# Designing an antibody Fv against a Bacteroidota regulatory protein

A phenylalanine on a helix is the landmark of this site on the target, a regulatory protein from Bacteroidota (possibly one domain of it). All three heavy-chain CDR loops of the starting antibody Fv touch this residue.

Target sequence: MNYRIKEVCRRKGLMMKDLAEKLGMTEVGLSKSLNGNPTVSRLEEIAKVLDVDFMELFEREDGTITCPNCGKKFKMMD

Starting design: VH: QVQLVQSGAEVKKPGSSVKVSCKASGGSSSNVFIGWVRQAPGQGLEWMGVILLFAGITDYPQRFQGRVTITADESTATAYMELRSLRSDDTAVYYCARNSGYGYYPTPFPYWGQGTLVTVSS VL: DIQMTQSPSSLSASVGDRVTITCRASDMISNYLNWYQHKPGEAPKLLIYSASTLYTGVPSRFSGSGSGTDFTLTINNLQPEDFATYYCQQDLSSLTSFGGGTKVEIK

Structure prediction before any mutation:
């Protein structure tokens, strides 16, 4: 589960090695953790270090929203 | 309008396992966390762990690591908590609880299931 | 793990009283503290989150204060429906924990 973490690092001007150092891990150790099943608390720690919302760590393919009055789903428009 | 409906009460023998379900309905957010809390007779609330519903990622306190498995079926918005190797002191009411779903935060829990009594007796 | 210590473990009070319940964290948790009310046969109810923010629909006679390690729940003008057990919860992260509870009983 590291799909967006590398993208977020790049956007924040950080290398994966910088993130690993801040977490007290090796870069290889971080990569292995992210390719496995990281815990919620590990991902919370990563989000705090990167200064992003937790949900930014995940890919979001579905841009739909639910109408609160009628229950219909609409594609989110910018 | 968020509702959490849990499976019914269970009577179990020591050494067996129990799997309690929690179906979430209502709400409109993809950042739903389902947490599990139990209360044994005469005791306080005890945290058991959490799942992020859409991603299936979990976290457990160390005391339950290895004995509890929390899973989810995103298509039905249902979480499951399985407790293995039951002992008599696992007799408790088991609650599921849900975060608000707006913004990021696995807690606090404004929404709770009705509770499921699990009795473990010889 | 961050341990939460509530005191007192129980108290007796009358309708109309002001009661105060305290909660202490073993480490700094800023304002990441929630309060719940729990009555027998019912699910817990969220009262206060972020130490002092009242949850929607909670009567204003409930209030929370504190930050860091020491927190207080105050109930002014205690009502018959307020006799319950109250729990604090630290939620600095998903590795959350509850206090031991404070039972508020009719005197």
């Amino acid at each position: 589960m590291n799909y967006r973490i590398k993208e977020v690092c790049r956007r924040k001007g950080l290398m994966m090695k910088d993130l690993a150092e801040k977490l007290g891990m090796t870069e290889v150790g971080l990569s292995k953790s992210l390719n496995g099943n990281p815990t919620v608390s590990r991902l919370e720690e990563i989000a705090k270090v990167l200064d992003v919302d937790f949900m930014e760590l995940f890919e979001r393919e579905d841009g739909t929203i639910t109408c609160p009055n009628c229950g219909k789903k609409f594609k989110m428009m910018d | 309008q968020v509702q959490l409906v849990q499976s019914g009460a269970e009577v179990k023998k020591p050494g067996s396992s129990v799997k309690v379900s929690c179906k979430a309905s209502g709400g409109s957010s993809s950042n739903v966390f389902i947490g599990w809390v139990r209360q044994a007779p005469g005791q306080g609330l005890e945290w058991m762990g959490v799942i992020l519903l859409f991603a299936g990622i979990t976290d457990y306190p160390q005391r339950f690591q290895g004995r509890v498995t929390i899973t989810a079926d995103e298509s039905t918005a249902t979480a499951y908590m399985e407790l293995r190797s039951l002992r008599s002191d696992d007799t408790a009411v088991y609650y599921c609880a849900r975060n608000s779903g707006y913004g990021y935060y696995p807690t606090p829990f404004p929404y709770w299931g009705q509770g499921t009594l699990v009795t473990v007796s010889s | 793990d961050i341990q939460m210590t509530q005191s007192p473990s129980s108290l007796s009070a009358s309708v109309g009283d002001r009661v105060t319940i305290t909660c202490r964290a073993s480490d700094m948790i800023s304002n990441y503290l929630n309060w719940y009310q729990h009555k027998p046969g019912e699910a817990p109810k969220l009262l206060i989150y972020s130490a002092s923010t009242l949850y929607t629909g909670v009567p204003s006679r409930f209030s929370g204060s504190g930050s860091g390690t020491d927190f207080t729940l105050t109930i002014n003008n205690l009502q018959p429906e307020d006799f319950a057990t109250y729990y604090c919860q630290q939620d600095l992260s998903s590795l959350t924990s509850f206090g031991g509870g404070t039972k508020v009983e009719i005197k």

Every structure and outcome here is computed, with no assay behind it. Residues are numbered sequentially along each chain, not by an antibody scheme. Each round applies changes to the baseline, the best design so far, and is compared with it.

The landmark is target Phe54, which forms a hydrophobic surface with target Val40, Met55 and Phe58. At its polar edge, heavy-chain Asp59 hydrogen-bonds to target Ser41, and heavy-chain Thr58 pairs backbone to backbone with target Val40.

## The surface around target Phe54

Round 1 makes heavy-chain Tyr104Ser, and predicted binding is improved. The tyrosine lies against target Phe54 and Met55, while the serine keeps only Phe54. Since less contact gives a better result, the ring probably fits awkwardly here. This design becomes the baseline.

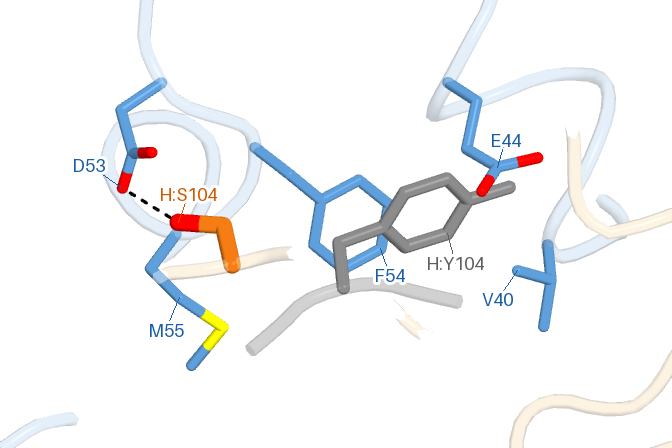
Heavy-chain Tyr104Ser near target Phe54 and Met55, with the old side chain gray, the new one orange and target residues blue. Dashes in these pictures mark polar contacts in a single prediction; only those that persist from model to model count as bonds in the text.

Round 2 tries heavy-chain Ser28Lys/Ser29Leu/Val50Ala/Tyr102Trp, and predicted affinity is much lower. In the baseline, heavy-chain Ser28 rests on target Met77, which heavy-chain Tyr102 grazes, and heavy-chain Val50 meets target Val40. The variant cannot be placed reliably on the target. Crowding near the target's tail or thinner packing at its Val40 are possible causes.

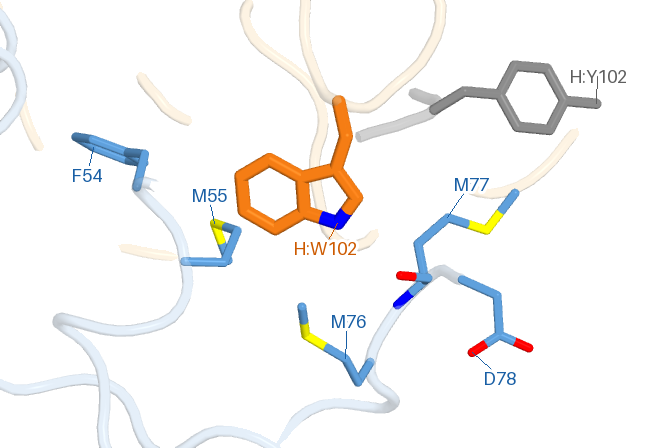
Heavy-chain Tyr102Trp, overlaid on the baseline pose, near target Met55, Met76 and Met77.

Round 3 combines heavy-chain Phe54Trp/Asp59Ser/Ser104Lys with light-chain Leu95Arg and is predicted to destabilize the complex greatly. In the baseline, heavy-chain Phe54 nestles among target Met55, Phe58, Ile65, Cys67 and Phe74. Heavy-chain Asp59 bonds to the side chain and backbone of target Ser41, which light-chain Leu95 also touches. The changes reach both the pocket and the polar edge, and without a dependable pose their effects cannot be separated.

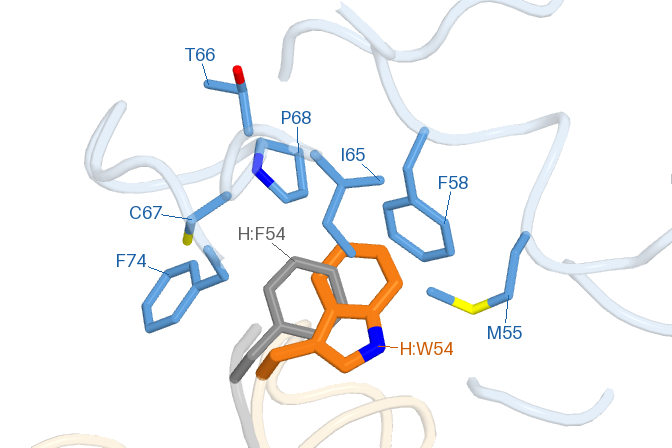
Heavy-chain Phe54Trp, overlaid on the baseline pose, among target Phe58, Ile65, Cys67 and Phe74.

In round 4, heavy-chain Leu52Phe alone gives reduced predicted binding. The leucine sits against target Phe54 and Phe58, and the phenylalanine adds target Met55. However, heavy-chain Phe54 loses that same methionine, and heavy-chain Glu74 comes away from target Phe74. The larger ring seems to gain its contact at its neighbors' expense.

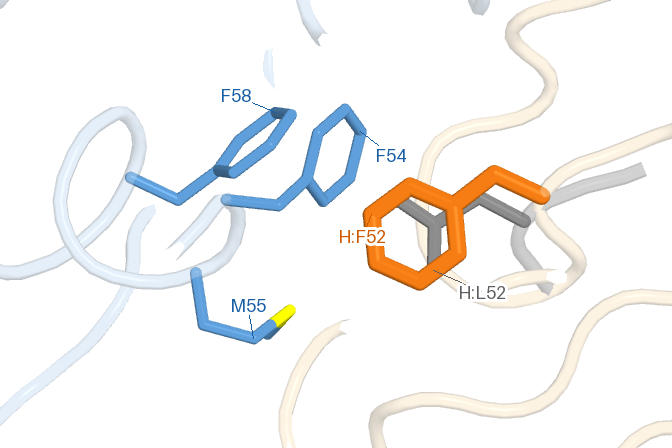
Heavy-chain Leu52Phe beside target Phe54, Met55 and Phe58.

Round 5 brings heavy-chain Ser28Thr/Ile57Leu/Tyr102Arg/Ser104Pro, and predicted binding is essentially unchanged. Heavy-chain Ile57 contacts target Tyr3, Thr39, Val40, Leu43 and Phe58, of which leucine retains only Phe58. Meanwhile heavy-chain Arg102 reaches target Asp78, and heavy-chain Pro104 leaves target Phe54 to brush Asp53. A positive charge near the acidic tail may offset the lost packing. The changes are not kept.

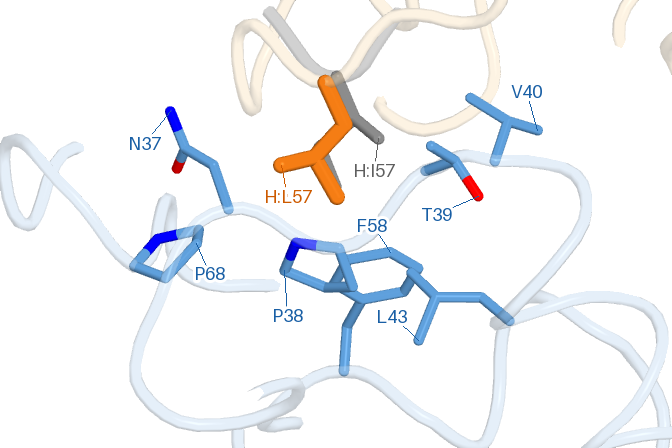
Heavy-chain Ile57Leu with target Thr39, Val40, Leu43 and Phe58.

## CDR-H1 and the target's C-terminal tail

Round 6 tests heavy-chain Asn31Arg, and predicted affinity is lower. The asparagine lies against target Met55 and Met77, whereas the arginine variant has no trustworthy pose. A long, charged side chain plausibly suits these nonpolar neighbors poorly.

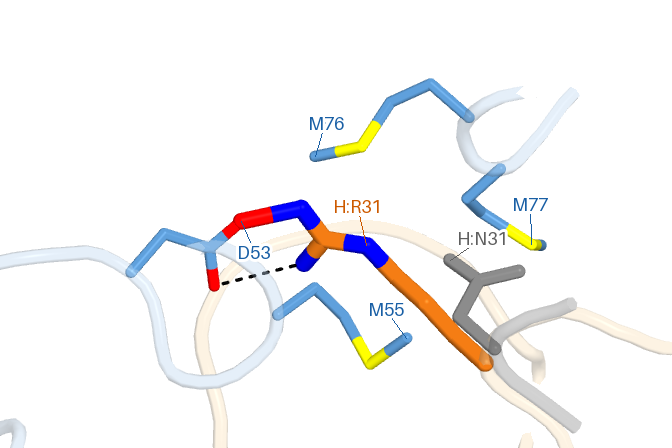
Heavy-chain Asn31Arg near target Met55, Met76 and Met77.

Round 7 pairs heavy-chain Asn31Val with light-chain Ser93Arg/Ser94Ala, and predicted binding is greatly improved. The valine settles on target Met76, a reasonable partner for a small hydrophobic group. Nearby, heavy-chain Ser29 gains packing and a backbone hydrogen bond with target Asp78, and heavy-chain Ser30 meets target Phe74.

Light-chain Ala94 keeps its backbone bond to target Glu44 but gives up the serine's other contacts, and light-chain Arg93 only skims that glutamate, as the serine did. Better seating of CDR-H1 is a likely explanation, though no single change is isolated. All three enter the baseline.

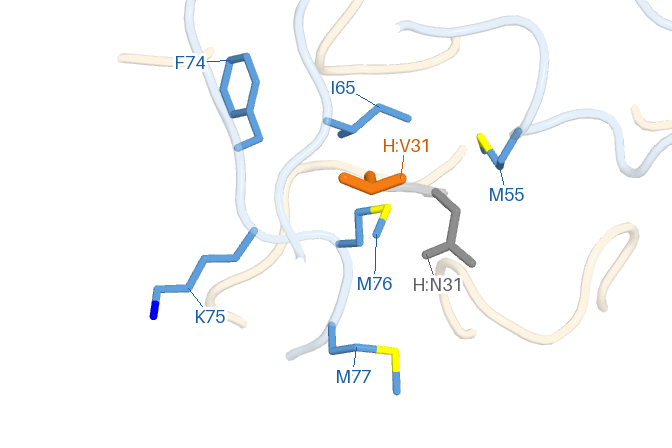
Heavy-chain Asn31Val with target Met55, Phe74, Met76 and Met77.

Round 8, heavy-chain Val31Asn/Ser100Asp/Tyr105Phe, is predicted to destabilize the complex. The restored asparagine returns to target Met55 and Met77 and bonds to the latter's backbone. But target Asp78 loses both heavy-chain Ser29 and a salt bridge with heavy-chain Arg98, perhaps repelled by the new aspartate. Heavy-chain Phe105, lacking a hydroxyl, also drops the tyrosine's hydrogen bond to target Glu44.

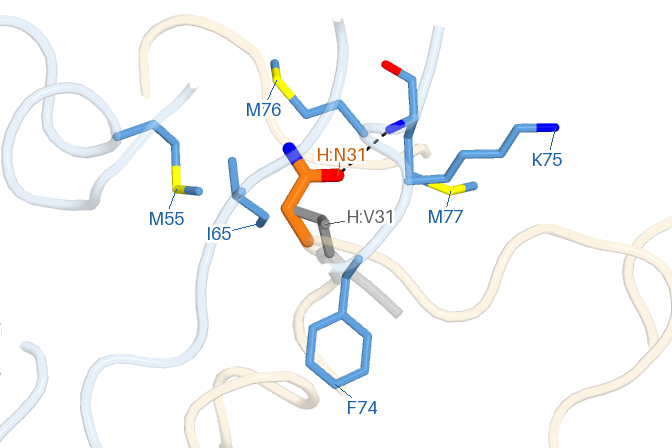
Heavy-chain Val31Asn with target Met55, Lys75, Met76 and Met77.

With heavy-chain Ser29Arg/Arg98Lys/Tyr102Gln/Tyr105Trp in round 9, predicted affinity is much lower. Target Asp78 again loses its hydrogen bond and salt bridge, even though lysine preserves the charge. Heavy-chain Tyr102 covers target Met55 and Met76 and bonds to target Arg60, whereas the glutamine simply lies against target Asp78. Heavy-chain Trp105 keeps the old contacts and adds a backbone bond to target Asp53, apparently too little to compensate.

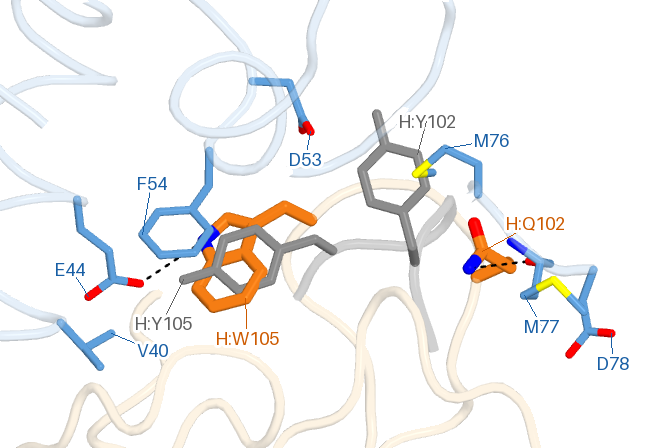
Heavy-chain Tyr105Trp/Tyr102Gln near target Glu44, Asp53, Phe54, Met76 and Asp78.

## CDR-H2 and the surroundings of target Phe58

Round 10 introduces heavy-chain Ser28His/Ser29Trp/Phe54Ile/Tyr102Ile, and predicted binding is sharply reduced. Heavy-chain Ile54 still touches target Ile65, Cys67 and Phe74, but no longer spans to target Phe58 and Thr66. Heavy-chain Ile102 finds no lasting partner, and the bonds to target Asp78 disappear. Isoleucine probably lacks the reach of a ring at both positions, although the bulkier CDR-H1 may contribute.

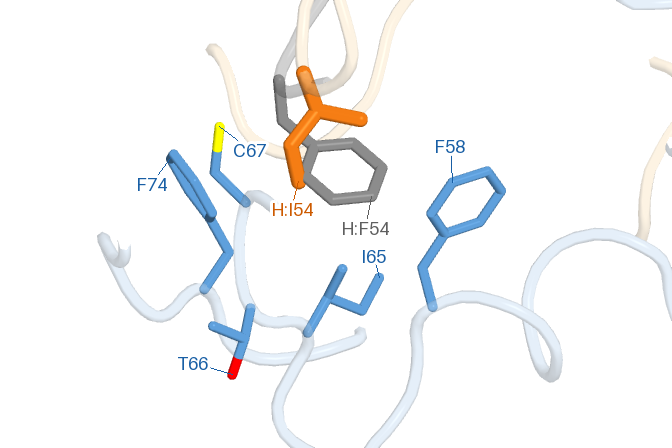
Heavy-chain Phe54Ile among target Phe58, Ile65, Thr66, Cys67 and Phe74.

Round 11 introduces heavy-chain Ile57Tyr/Tyr102Phe/Tyr105Lys with light-chain Ser30Asn, and predicted affinity is higher. Heavy-chain Tyr57 retains target Leu43 and Phe58 while exchanging target Thr39 and Val40 for Met1, Pro38 and Pro68. Aromatic rings stack well against proline, which may explain part of the gain.

Heavy-chain Phe102 gives up target Met76 and the bond to Arg60, and now covers target Phe54 and Met55. Heavy-chain Lys105 lets go of target Glu44 and Phe54, and neither it nor light-chain Asn30 makes a persistent contact. All four changes are carried forward, with their individual effects unresolved.

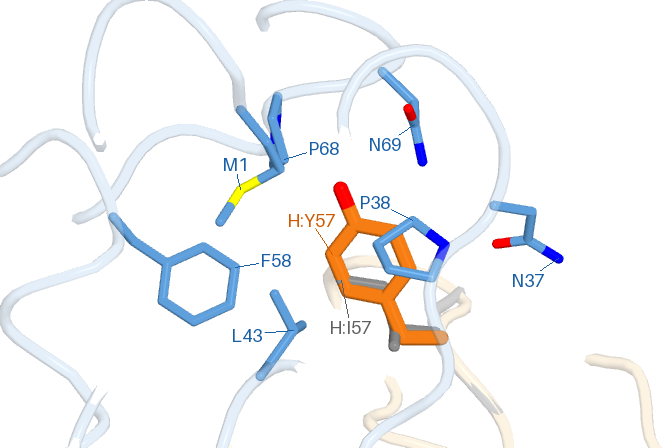
Heavy-chain Ile57Tyr with target Met1, Pro38, Leu43, Phe58 and Pro68.

Round 12 applies heavy-chain Tyr57His/Asp59Asn/Ser104Lys and light-chain Arg93Asn, which together are predicted to destabilize the complex severely. No reliable pose emerges. Histidine offers less nonpolar surface to the target prolines, and a neutral amide should accept hydrogen bonds from target Ser41 less strongly than a carboxylate. As in round 3, heavy-chain Asp59 is replaced just as heavy-chain Lys104 appears, so either could be costly.

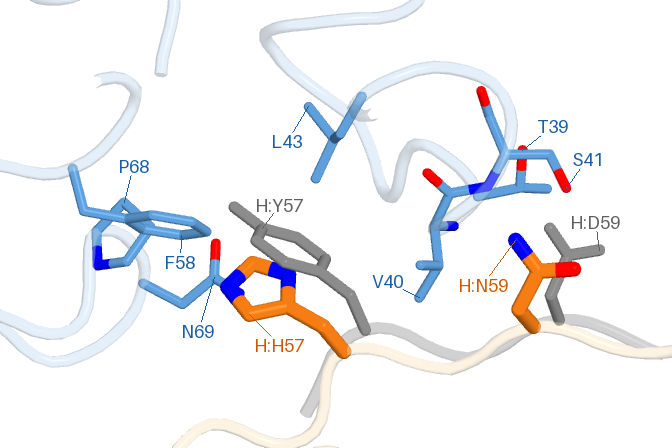
Heavy-chain Tyr57His/Asp59Asn, overlaid on the baseline pose, near target Ser41, Leu43, Phe58 and Pro68.

## CDR-H3 beside target Met55

In round 13, heavy-chain Ser30Thr/Phe102Trp plus light-chain Arg93Gln gives much lower predicted affinity. The tryptophan keeps target Met55 but trades target Phe54 for Met76, and the threonine has only a glancing contact with target Phe74. The light-chain position remains marginal at target Glu44. These modest shifts do not fully explain so large a drop.

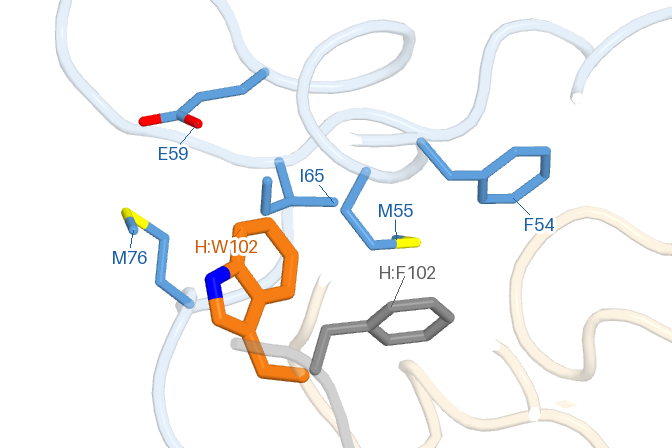
Heavy-chain Phe102Trp beside target Phe54, Met55 and Met76.

Round 14 makes the single reversal heavy-chain Ser104Tyr, and predicted binding is greatly reduced. The serine only grazes target Asp53. With tyrosine, the binder shifts on the target and the ring ends up brushing target Phe58. Heavy-chain Ser29, Ser30 and Phe102 lose target Lys75, Phe74 and Met55, respectively. Together with round 1, this suggests that a residue with little contact can matter by leaving room for the rest to seat.

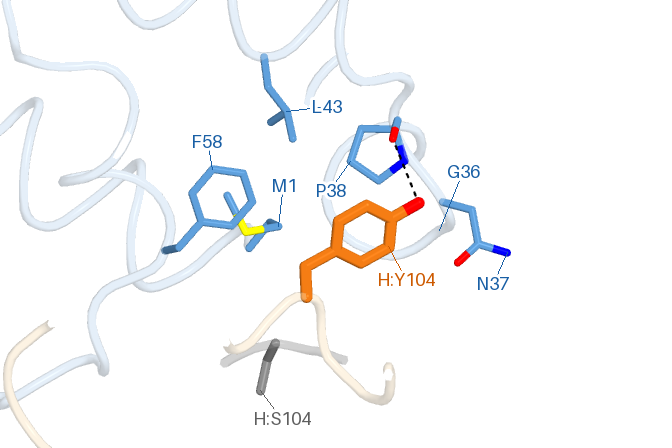
Heavy-chain Ser104Tyr, with the old binder overlaid on the new pose, near target Pro38, Leu43 and Phe58.

## CDR-H1 and CDR-H2, from target Val40 to Phe74

Round 15 tries heavy-chain Val31Asn/Ala55Lys/Tyr57Leu/Ser104Pro, and predicted affinity is far lower. In the baseline, heavy-chain Val31 contacts target Ile65 and Met76, the backbone of heavy-chain Ala55 bonds to target Asn69, and heavy-chain Tyr57 lies against the target prolines. The variant's placement is uncertain, but it may sacrifice hydrophobic packing in both loops while crowding CDR-H2 with lysine.

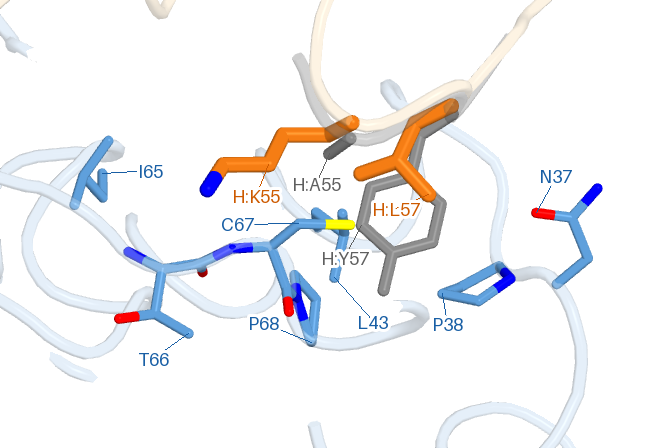
Heavy-chain Tyr57Leu/Ala55Lys, overlaid on the baseline pose, near target Pro38, Leu43, Cys67 and Pro68.

Round 16, heavy-chain Phe33Met, is predicted to destabilize the complex. Both side chains rest on target Val40. Elsewhere, heavy-chain Phe54 and Ala55 pick up target Thr66 and Pro68, while heavy-chain Glu74 in the framework loses its salt bridge to target Lys72. The local contacts do not explain the result, though a rigid ring may support the valine better than a flexible chain.

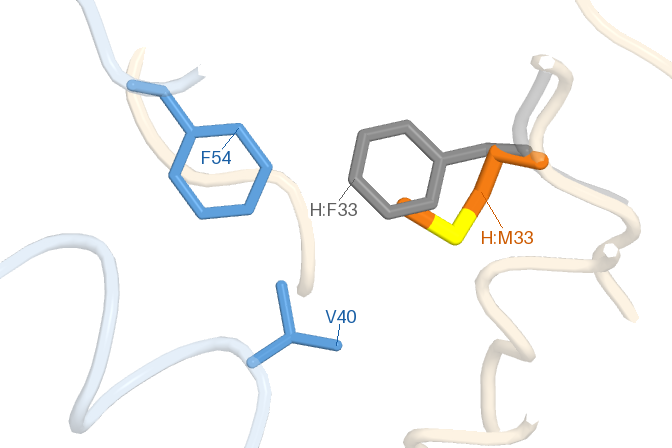
Heavy-chain Phe33Met beside target Val40 and Phe54.

Round 17 joins heavy-chain Ser30Met/Phe33Met to light-chain Arg93His, and predicted binding is strongly reduced. The original residues meet target Phe74, Val40 and, faintly, Glu44, while the variant has no convincing pose. The drop exceeds that of round 16, suggesting a further cost from the added changes, perhaps a methionine crowding target Phe74.

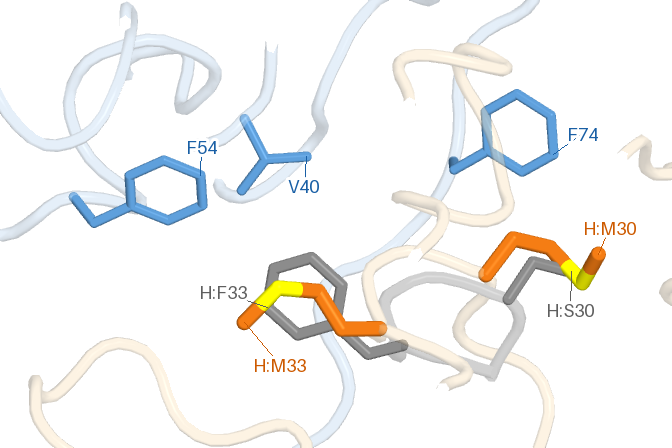
Heavy-chain Phe33Met/Ser30Met with target Val40, Phe54 and Phe74.

With heavy-chain Ser29Thr/Val31Thr/Leu52Tyr/Phe54Tyr in round 18, predicted affinity is much lower. In the baseline, heavy-chain Ser29 bonds to the backbone of target Lys75, and the other three residues face nonpolar side chains such as target Met76, Phe58 and Ile65. Each of those three gains a hydroxyl, which is costly to bury without a partner. That remains an inference, since the variant cannot be positioned with confidence.

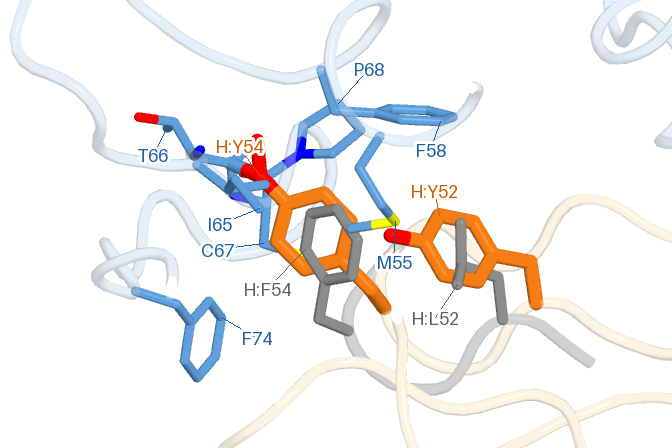
Heavy-chain Phe54Tyr/Leu52Tyr among target Met55, Phe58, Ile65, Cys67 and Phe74.

## The whole interface

The best design is the one from round 11, with a confidently modelled interface and much higher predicted affinity than the start. It carries heavy-chain Asn31Val/Ile57Tyr/Tyr102Phe/Tyr104Ser/Tyr105Lys and light-chain Ser30Asn/Ser93Arg/Ser94Ala.

Final design: VH: QVQLVQSGAEVKKPGSSVKVSCKASGGSSSVVFIGWVRQAPGQGLEWMGVILLFAGYTDYPQRFQGRVTITADESTATAYMELRSLRSDDTAVYYCARNSGFGSKPTPFPYWGQGTLVTVSS VL: DIQMTQSPSSLSASVGDRVTITCRASDMINNYLNWYQHKPGEAPKLLIYSASTLYTGVPSRFSGSGSGTDFTLTINNLQPEDFATYYCQQDLRALTSFGGGTKVEIK

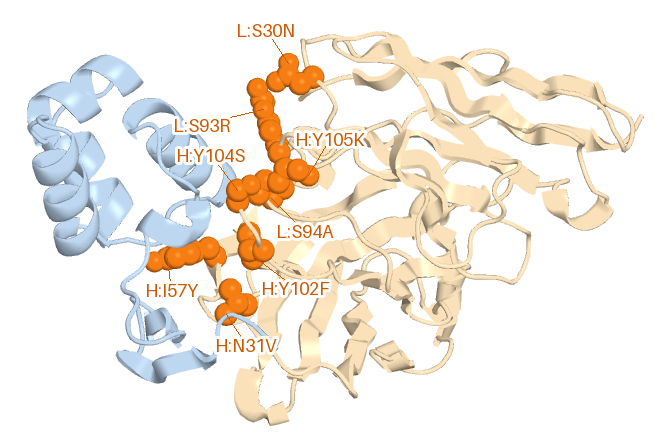
The whole final complex, with the target pale blue, the binder pale orange and side chains that differ from the start as orange spheres.

The predictions favor a closely fitted hydrophobic center supplied by the heavy chain. Heavy-chain Phe33 covers target Val40, heavy-chain Leu52 meets target Phe54 and Phe58, and heavy-chain Phe54 fills the pocket running from target Met55 to Phe74. Changes made in groups also point to heavy-chain Val31 against target Ile65 and Met76, heavy-chain Tyr57 against target Pro38 and Pro68, and heavy-chain Phe102 over target Phe54 and Met55.

Around that center, the favored designs keep heavy-chain Asp59 on target Ser41 and small serines at heavy-chain 29 and 30 beside the target's tail. The best one also has heavy-chain Glu74 paired with target Lys72, and backbone bonds from heavy-chain Ala55, heavy-chain Thr58 and light-chain Ala94 to target Asn69, Val40 and Glu44, respectively.

Single changes argue against arginine at heavy-chain 31, methionine at heavy-chain 33 and phenylalanine at heavy-chain 52. Grouped changes caution, less firmly, against tryptophan at heavy-chain 102 and against replacing heavy-chain Phe54 or Asp59. The clearest predicted preference is at heavy-chain 104, where a small serine is favored and tyrosine is best avoided.